# Minibinder recognition of a MADF domain-containing protein

The target is a MADF domain-containing protein from Trachymyrmex cornetzi.

Target sequence, possibly a single domain: MEKEEEFDYSNTYDASPDDLELIKLVRSNPGLWNNSLKIYNKIEEKNLVWSMIGQNLSTPLSGLDAQKKFSNLRSTFGRLYKKVVQSQPKSGSAGNHPVYIPSWPLYNELLFLKDAIKPRK

Starting binder sequence: SMEEAASEFEEEVKEAKENGASKEELKALLQKGLALQAEARADVDEVRRQLAEHPDDDDMQKRLQKKLEKARKIMARILMAVFAVLEMLQ

Backbone model:
Amino acid sequence: MEKEEEFDYSNTYDASPDDLELIKLVRSNPGLWNNSLKIYNKIEEKNLVWSMIGQNLSTPLSGLDAQKKFSNLRSTFGRLYKKVVQSQPKSGSAGNHPVYIPSWPLYNELLFLKDAIKPRK
Amino acid sequence: SMEEAASEFEEEVKEAKENGASKEELKALLQKGLALQAEARADVDEVRRQLAEHPDDDDMQKRLQKKLEKARKIMARILMAVFAVLEMLQ
Repeated sequence: MEKEEEFDYSNTYDASPDDLELIKLVRSNPGLWNNSLKIYNKIEEKNLVWSMIGQNLSTPLSGLDAQKKFSNLRSTFGRLYKKVVQSQPKSGSAGNHPVYIPSWPLYNELLFLKDAIKPRK
Repeated sequence: SMEEAASEFEEEVKEAKENGASKEELKALLQKGLALQAEARADVDEVRRQLAEHPDDDDMQKRLQKKLEKARKIMARILMAVFAVLEMLQ
């Protein structure tokens, strides 16, 4: 029998249209996620950006709730990304182990975060 | 109109990017964008208020939902232009 790729069938990985809208808005503002960029000079500027993002969703959220929701999505992505990296063949290994492929529909939409999770100096 | 204001702002932001606007010019443009965002939000909030006031009128609900979609698209256009200004200020 052929080797199967590992799939994550967890029911905790939702892909609502509202989550995709949130991800796209945050991706469009690198200052919220790219650690190589300077953070906004004042906390009120950052909070205003989150408030505007929340208001632009089809189902509006407060800035705080939008930020909390994205934090949860980022955490889920980080856990899945770690599994992906750990499943990769190492240099000099036979490479016979299955590669982990996340089943979460939002995973690829969050790939822009991969360098932010492992920042370079 | 808000659509005309959004288009004008988008053009100003495009020119600022192409011409390498100064930090002072970008900060002024940001303040303009924030004011436009507040106006666009007020339009969206008014339509949402009208939707809540007429829950039993199916024809009005359909018309107001279309108006809401248009107002939200204008607000999103302004937001994207504001994000472009913020990126240039990085």

All structures and outcomes here come from computational prediction, and none from an assay.

## The helical face and its flanking loops

With L34V+E87N in the binder, the complex is predicted to be more stable than with the starting design. On binder helix 2, the smaller valine keeps target L48 but gives up M52. On helix 3, asparagine replaces a glutamate that had no steady partner and brushes target S28, N29 and P30. Shedding a charge there may help, but the two effects cannot be separated. This variant becomes the reference, the design on which substitutions are made and against which they are judged.

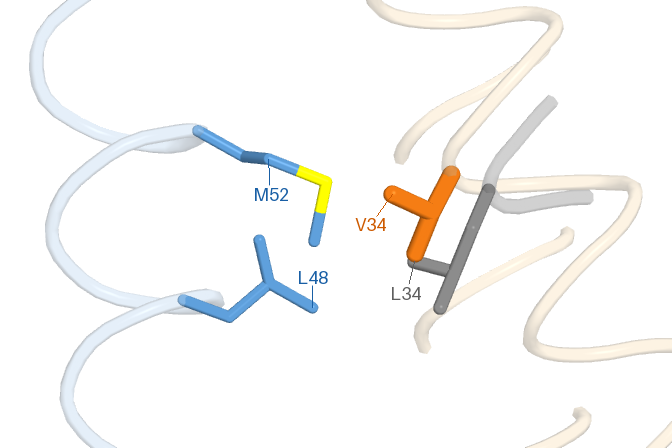
Binder L34V beside target L48 and M52, with the old side chain gray, the new one orange and target residues blue. In every panel, a dashed line is a polar contact in that particular model; a bond that most other predictions lack is treated as absent in the text.

Predicted engagement of the target falls sharply with R72H+L89F. Binder R72, on helix 3, hydrogen-bonds to the backbone of target N56 and to S58, against which it also packs. The shorter histidine keeps only the N56 bond, while phenylalanine at binder position 89 loses a faint contact with target Y40. The lost hold on S58 is the likelier cause, and neither substitution is kept.

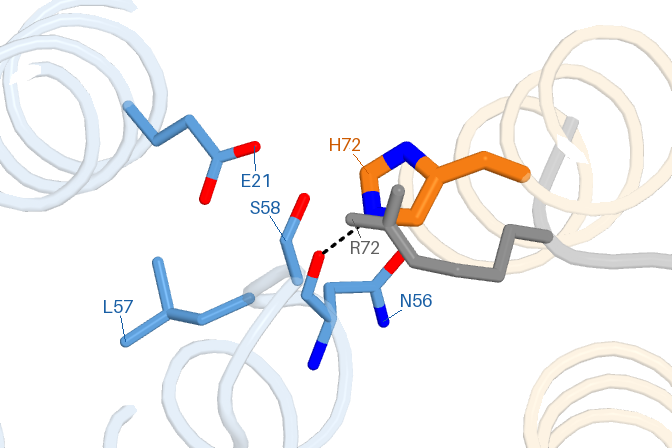
Binder R72H with target E21, N56, L57 and S58.

The Q37A+R48E variant is expected to bind far less strongly than the reference. Both sites lie on binder helix 2: alanine gives up the glutamine's packing against target M52 and only grazes Q55, and glutamate loses the arginine's contact with target P60. The binder shifts, its K27 forming a salt bridge with target E45 while its R72 loses both hydrogen bonds. The original pair may help hold the helices in register, and it stays.

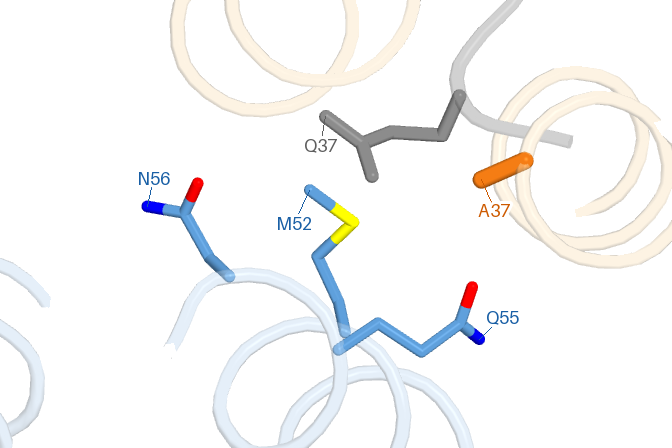
Binder Q37A with target M52, Q55 and N56.

If the binder acquires R48N+Q90E, the modelled complex becomes much less stable. Asparagine also fails to reach target P60. At the binder's C-terminus, Q90 rests against target L37 and Y40, whereas glutamate only skims K38, I39 and Y40. Loosening both ends of the interface apparently outweighs some new packing along helix 3, so the reference stands.

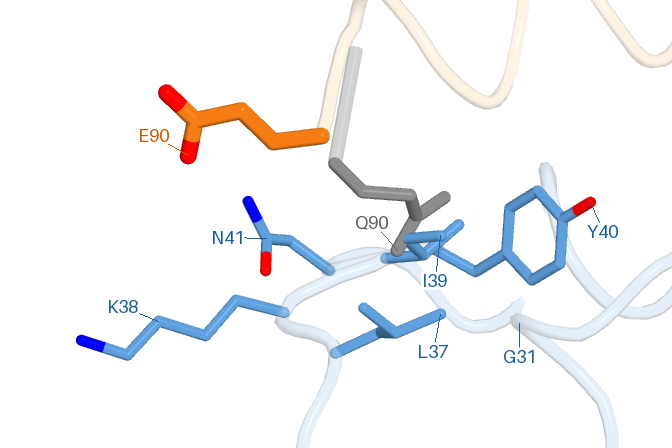
Binder Q90E with target G31 and L37 through N41.

Engagement by the R72Q+Q90K variant wanes steeply in the prediction. Glutamine at binder position 72 makes neither of the arginine's hydrogen bonds and merely brushes target S58. The terminal lysine moves from target L37 and Y40 to I39. Polarity alone seems a poor substitute for arginine's reach and multiple hydrogen-bond donors, though the lysine may share the blame. The pair is discarded.

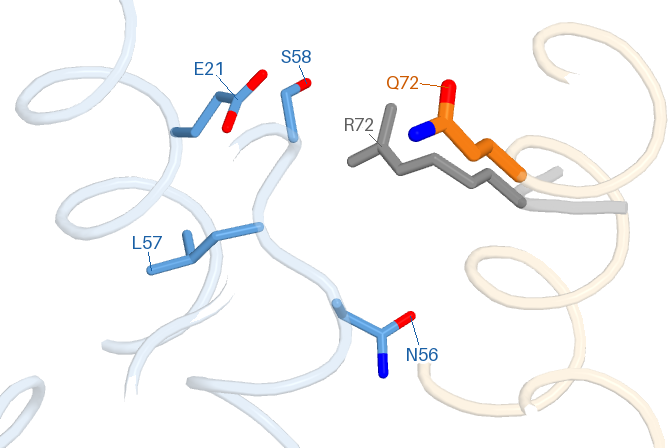
Binder R72Q with target E21, N56, L57 and S58.

The R41Q+L86R variant appears, by computation, to bind much more weakly than the reference, and is dropped. In the reference, binder R41 lies against target Q55 and binder L86 against target E45. Arginine might seem a natural partner for that glutamate, but the variant cannot be placed reliably on the target, so there are no new contacts to explain the loss.

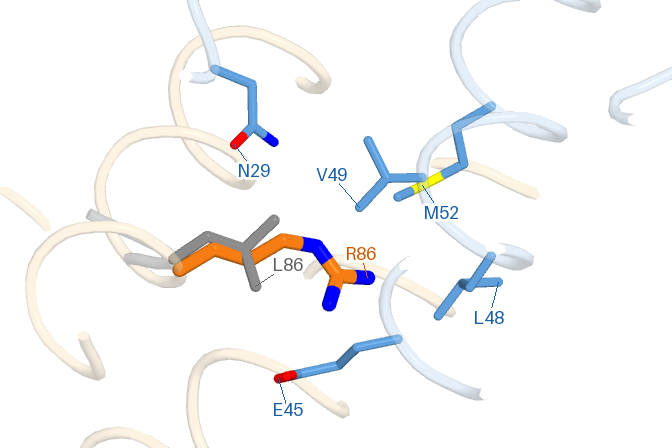
Binder L86R, laid onto the reference pose, with target N29, E45, L48, V49 and M52.

## The surface around target M52 and its margins

Given R41N+V82W, the complex is predicted to be about as stable as before. Binder V82, on helix 3, hardly reaches target M52, while tryptophan spreads over the hydrophobic L48, V49 and M52. However, the asparagine retains little contact with target Q55, binder F83 loses target V49, and binder A76 loses its backbone hydrogen bond to target N56. Gains and losses may cancel, and the reference is unchanged.

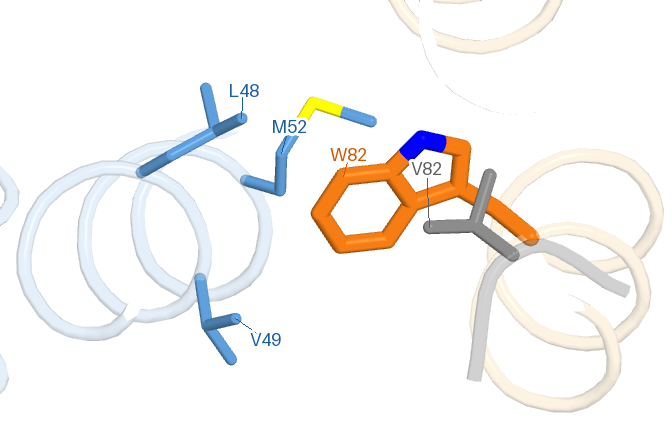
Binder V82W with target L48, V49 and M52.

Computed engagement drops greatly with M80N+V82L. Leucine at binder position 82 settles against target M52, but asparagine at position 80 loses the methionine's contact with target S28. A short polar group probably cannot cover the surface that the long, flexible methionine does, although a cost from the leucine cannot be excluded. Neither is retained.

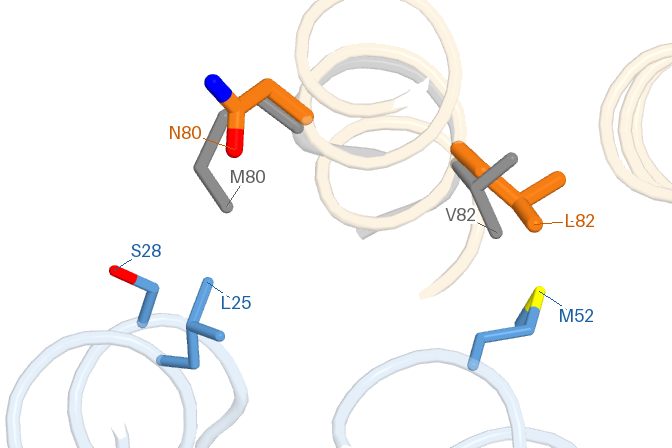
Binder M80N+V82L with target L25, S28 and M52.

The R72Q+Q90V variant is predicted to bind far less strongly than the reference. Valine finds nonpolar partners in target L37 and I39, though it leaves Y40, and glutamine at binder position 72 has no steady contact. R72Q has now fared badly beside two different terminal residues, which points to the lost bonds with target N56 and S58 as the common cause. The reference stays.

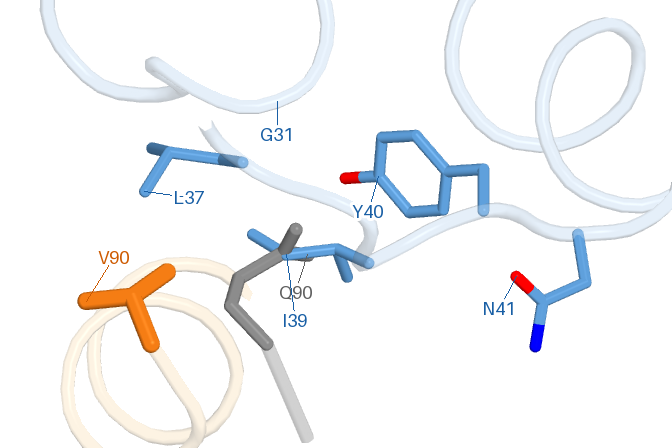
Binder Q90V with target G31, L37, I39, Y40 and N41.

Once the binder carries L30F+R41I, the modelled complex is more stable. On helix 2, binder L30 only grazes target E45, whereas the larger phenylalanine lies against target L48. Isoleucine preserves the contact with target Q55, suggesting that position 41 can serve without a charge. The backbone bond from binder A76 to target N56 disappears. Added hydrophobic packing plausibly explains the gain, and both substitutions enter the reference.

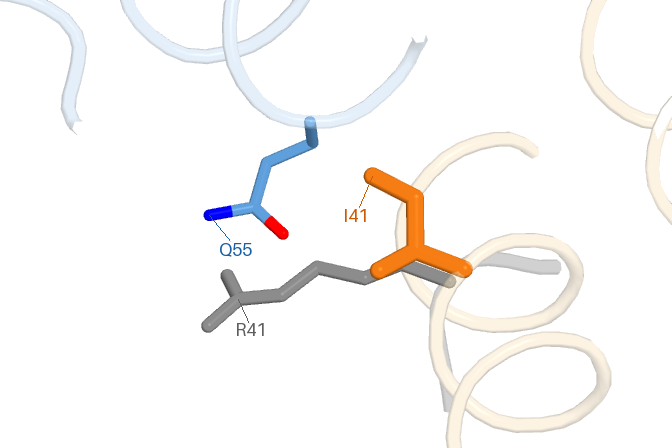
Binder R41I with target Q55.

## The surface between target N29 and V49, and its surroundings

Predicted engagement intensifies with A76L+L86Y. In the current reference, binder L86 makes only glancing contact with target N29, I39 and V49. Tyrosine fits against N29, G31 and L32 on one side and E45, K46 and V49 on the other, its ring spanning two stretches of the target. Leucine at binder position 76 touches target N56 lightly, as alanine did, and also brushes L25. Elsewhere, binder R72 gains a salt bridge with target E21. The tyrosine looks the larger contributor, though it is not tested alone, and both substitutions are carried forward.

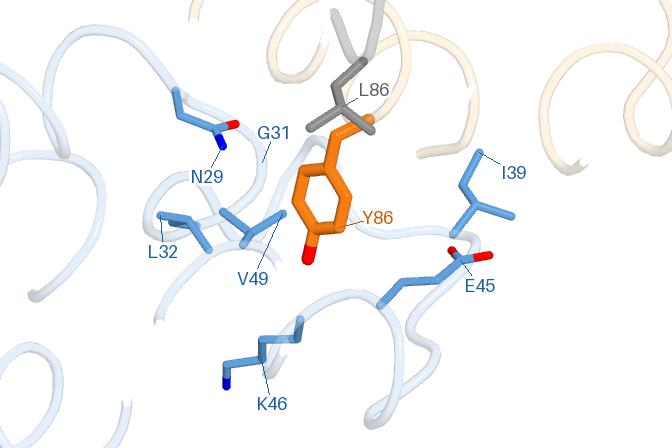
Binder L86Y with target N29, G31, L32, I39, E45, K46 and V49.

The L79F+F83I variant is expected to bind much less strongly than this new reference. On binder helix 3, phenylalanine at 79 adds target L25 and I53 to the leucine's M52 and N56. Isoleucine at 83 keeps target N29 and V49 but loses S28 and I53, and the salt bridge to target E21 also goes. Moving the aromatic ring one helical turn may disturb how the whole helix sits. The pair is not adopted.

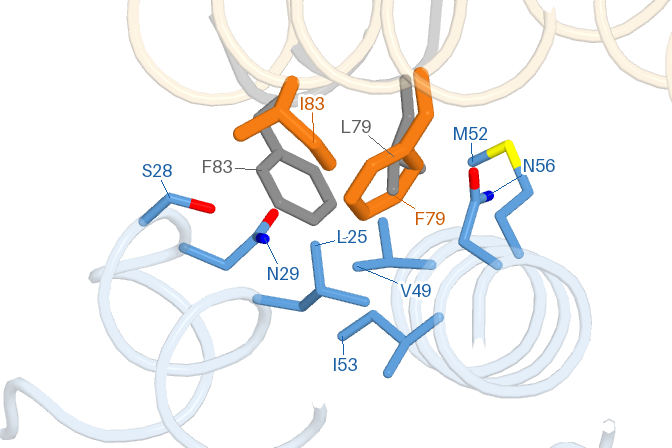
Binder L79F+F83I with target L25, S28, N29, V49, M52, I53 and N56.

Should the binder acquire R72K+F83L, the complex is predicted to be less stable. Both substitutions look conservative, yet lysine holds none of the arginine's interactions with target E21, N56 and S58, and leucine retains only target N29 among the phenylalanine's partners. Preserving charge or hydrophobicity seems insufficient where the flat guanidinium group and the ring supply a particular shape. R72 and F83 remain in the binder.

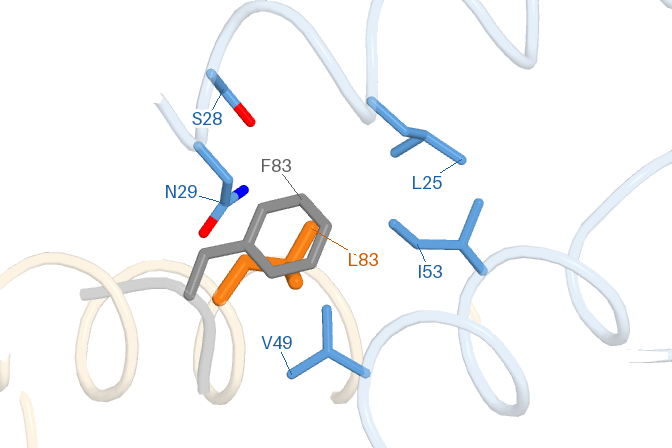
Binder F83L with target L25, S28, N29, V49 and I53.

## The binder's C-terminus and the central contacts

Modelled engagement persists essentially unchanged with L89N+Q90A. Binder L89 only skims target Y40 and E45, while asparagine packs against target N41 and makes a backbone-to-backbone hydrogen bond with Y40. Alanine at binder position 90 loses a similar bond with target I39. One main-chain bond seems to stand in for another, and the reference is left as it is.

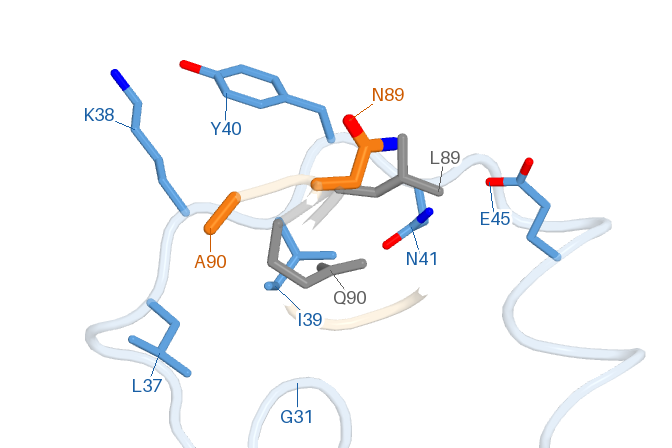
Binder L89N+Q90A with target G31, L37 through N41, and E45.

By computation, the Q37L+Q90H variant binds far more weakly than the reference. It replaces the binder glutamine that rests on target M52 and the one whose backbone bonds to target I39. Leucine would seem compatible with methionine, but no reliable binding arrangement emerges, leaving the cause unresolved. Both glutamines stay.

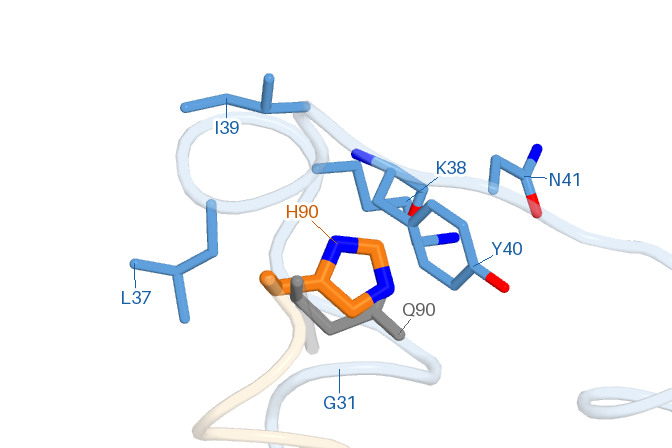
Binder Q90H, laid onto the reference pose, with target G31 and L37 through N41.

With V34K+F83A, the complex is expected to be much less stable. In the reference, binder V34 now meets both target L48 and M52, and binder F83 covers target S28, N29, V49 and I53. The variant has no dependable placement on the target. Putting a charge against a hydrophobic patch and removing a central ring could each account for this, and neither substitution is kept.

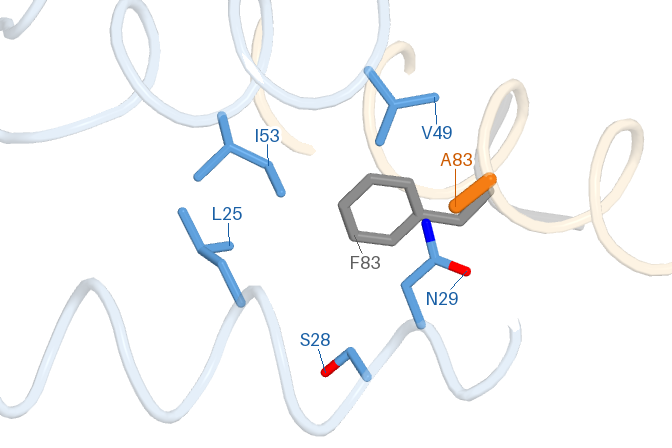
Binder F83A, laid onto the reference pose, with target L25, S28, N29, V49 and I53.

Predicted engagement declines sharply with Q37V+Y86L. Valine at binder position 37 loses target M52, and leucine at 86 exchanges the tyrosine's broad packing for light touches on target N29, I39, Y40 and V49. Binder V34 also leaves target M52, and binder N87 loses its hydrogen bond to target N29. The result fits an important role for the tyrosine, though the valine may contribute. The variant is set aside.

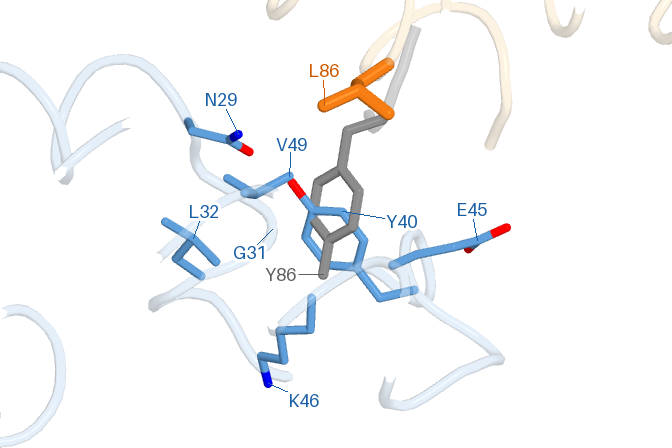
Binder Y86L with target N29, G31, L32, Y40, E45, K46 and V49.

## The interface as a whole

The best design carries L30F+L34V+R41I+A76L+L86Y+E87N. It is predicted to bind far better than the starting design, and its interface is modelled with confidence.

Final binder sequence: SMEEAASEFEEEVKEAKENGASKEELKALFQKGVALQAEAIADVDEVRRQLAEHPDDDDMQKRLQKKLEKARKIMLRILMAVFAVYNMLQ

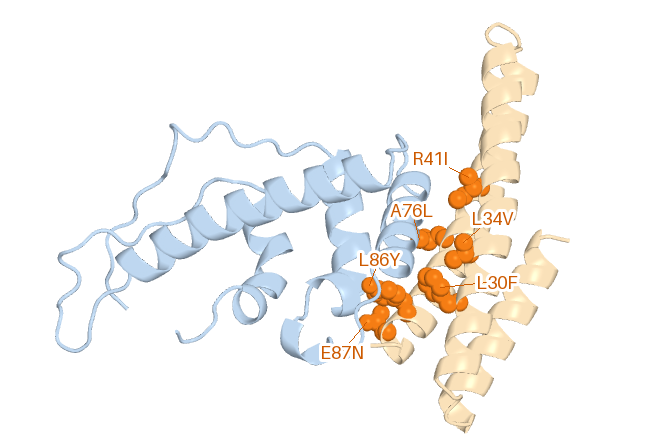
The final complex, with the target pale blue, the binder pale orange and side chains that differ from the start as orange spheres.

The predictions favor a binder that covers the target's L48, V49 and M52 with nonpolar side chains, here F30, V34, L79 and V82. They also favor aromatic rings at binder positions 83 and 86: phenylalanine reaching from target S28 to I53, and tyrosine lying between target N29–L32 and E45–V49. Binder I41 and M80 extend the packing to target Q55 and S28.

Around this center, the favored polar residues are binder R72, bonded to target E21, N56 and S58, and a neutral N87, bonded to target N29 and the G31 backbone. Binder Q37 against target M52 and the long R48 against target P60 also appear worth keeping. Binder positions 89 and 90 tolerate a change that preserves a main-chain bond to the target loop.

The predictions disfavor variants that replace binder R72, even with lysine, alter Q37, shorten R48 or M80, remove the ring at 83 or 86, or put a positive charge at 34 or 86. Because every substitution is made in a pair, these preferences are inferences, firmest at positions 37, 72 and 83, where several different replacements agree.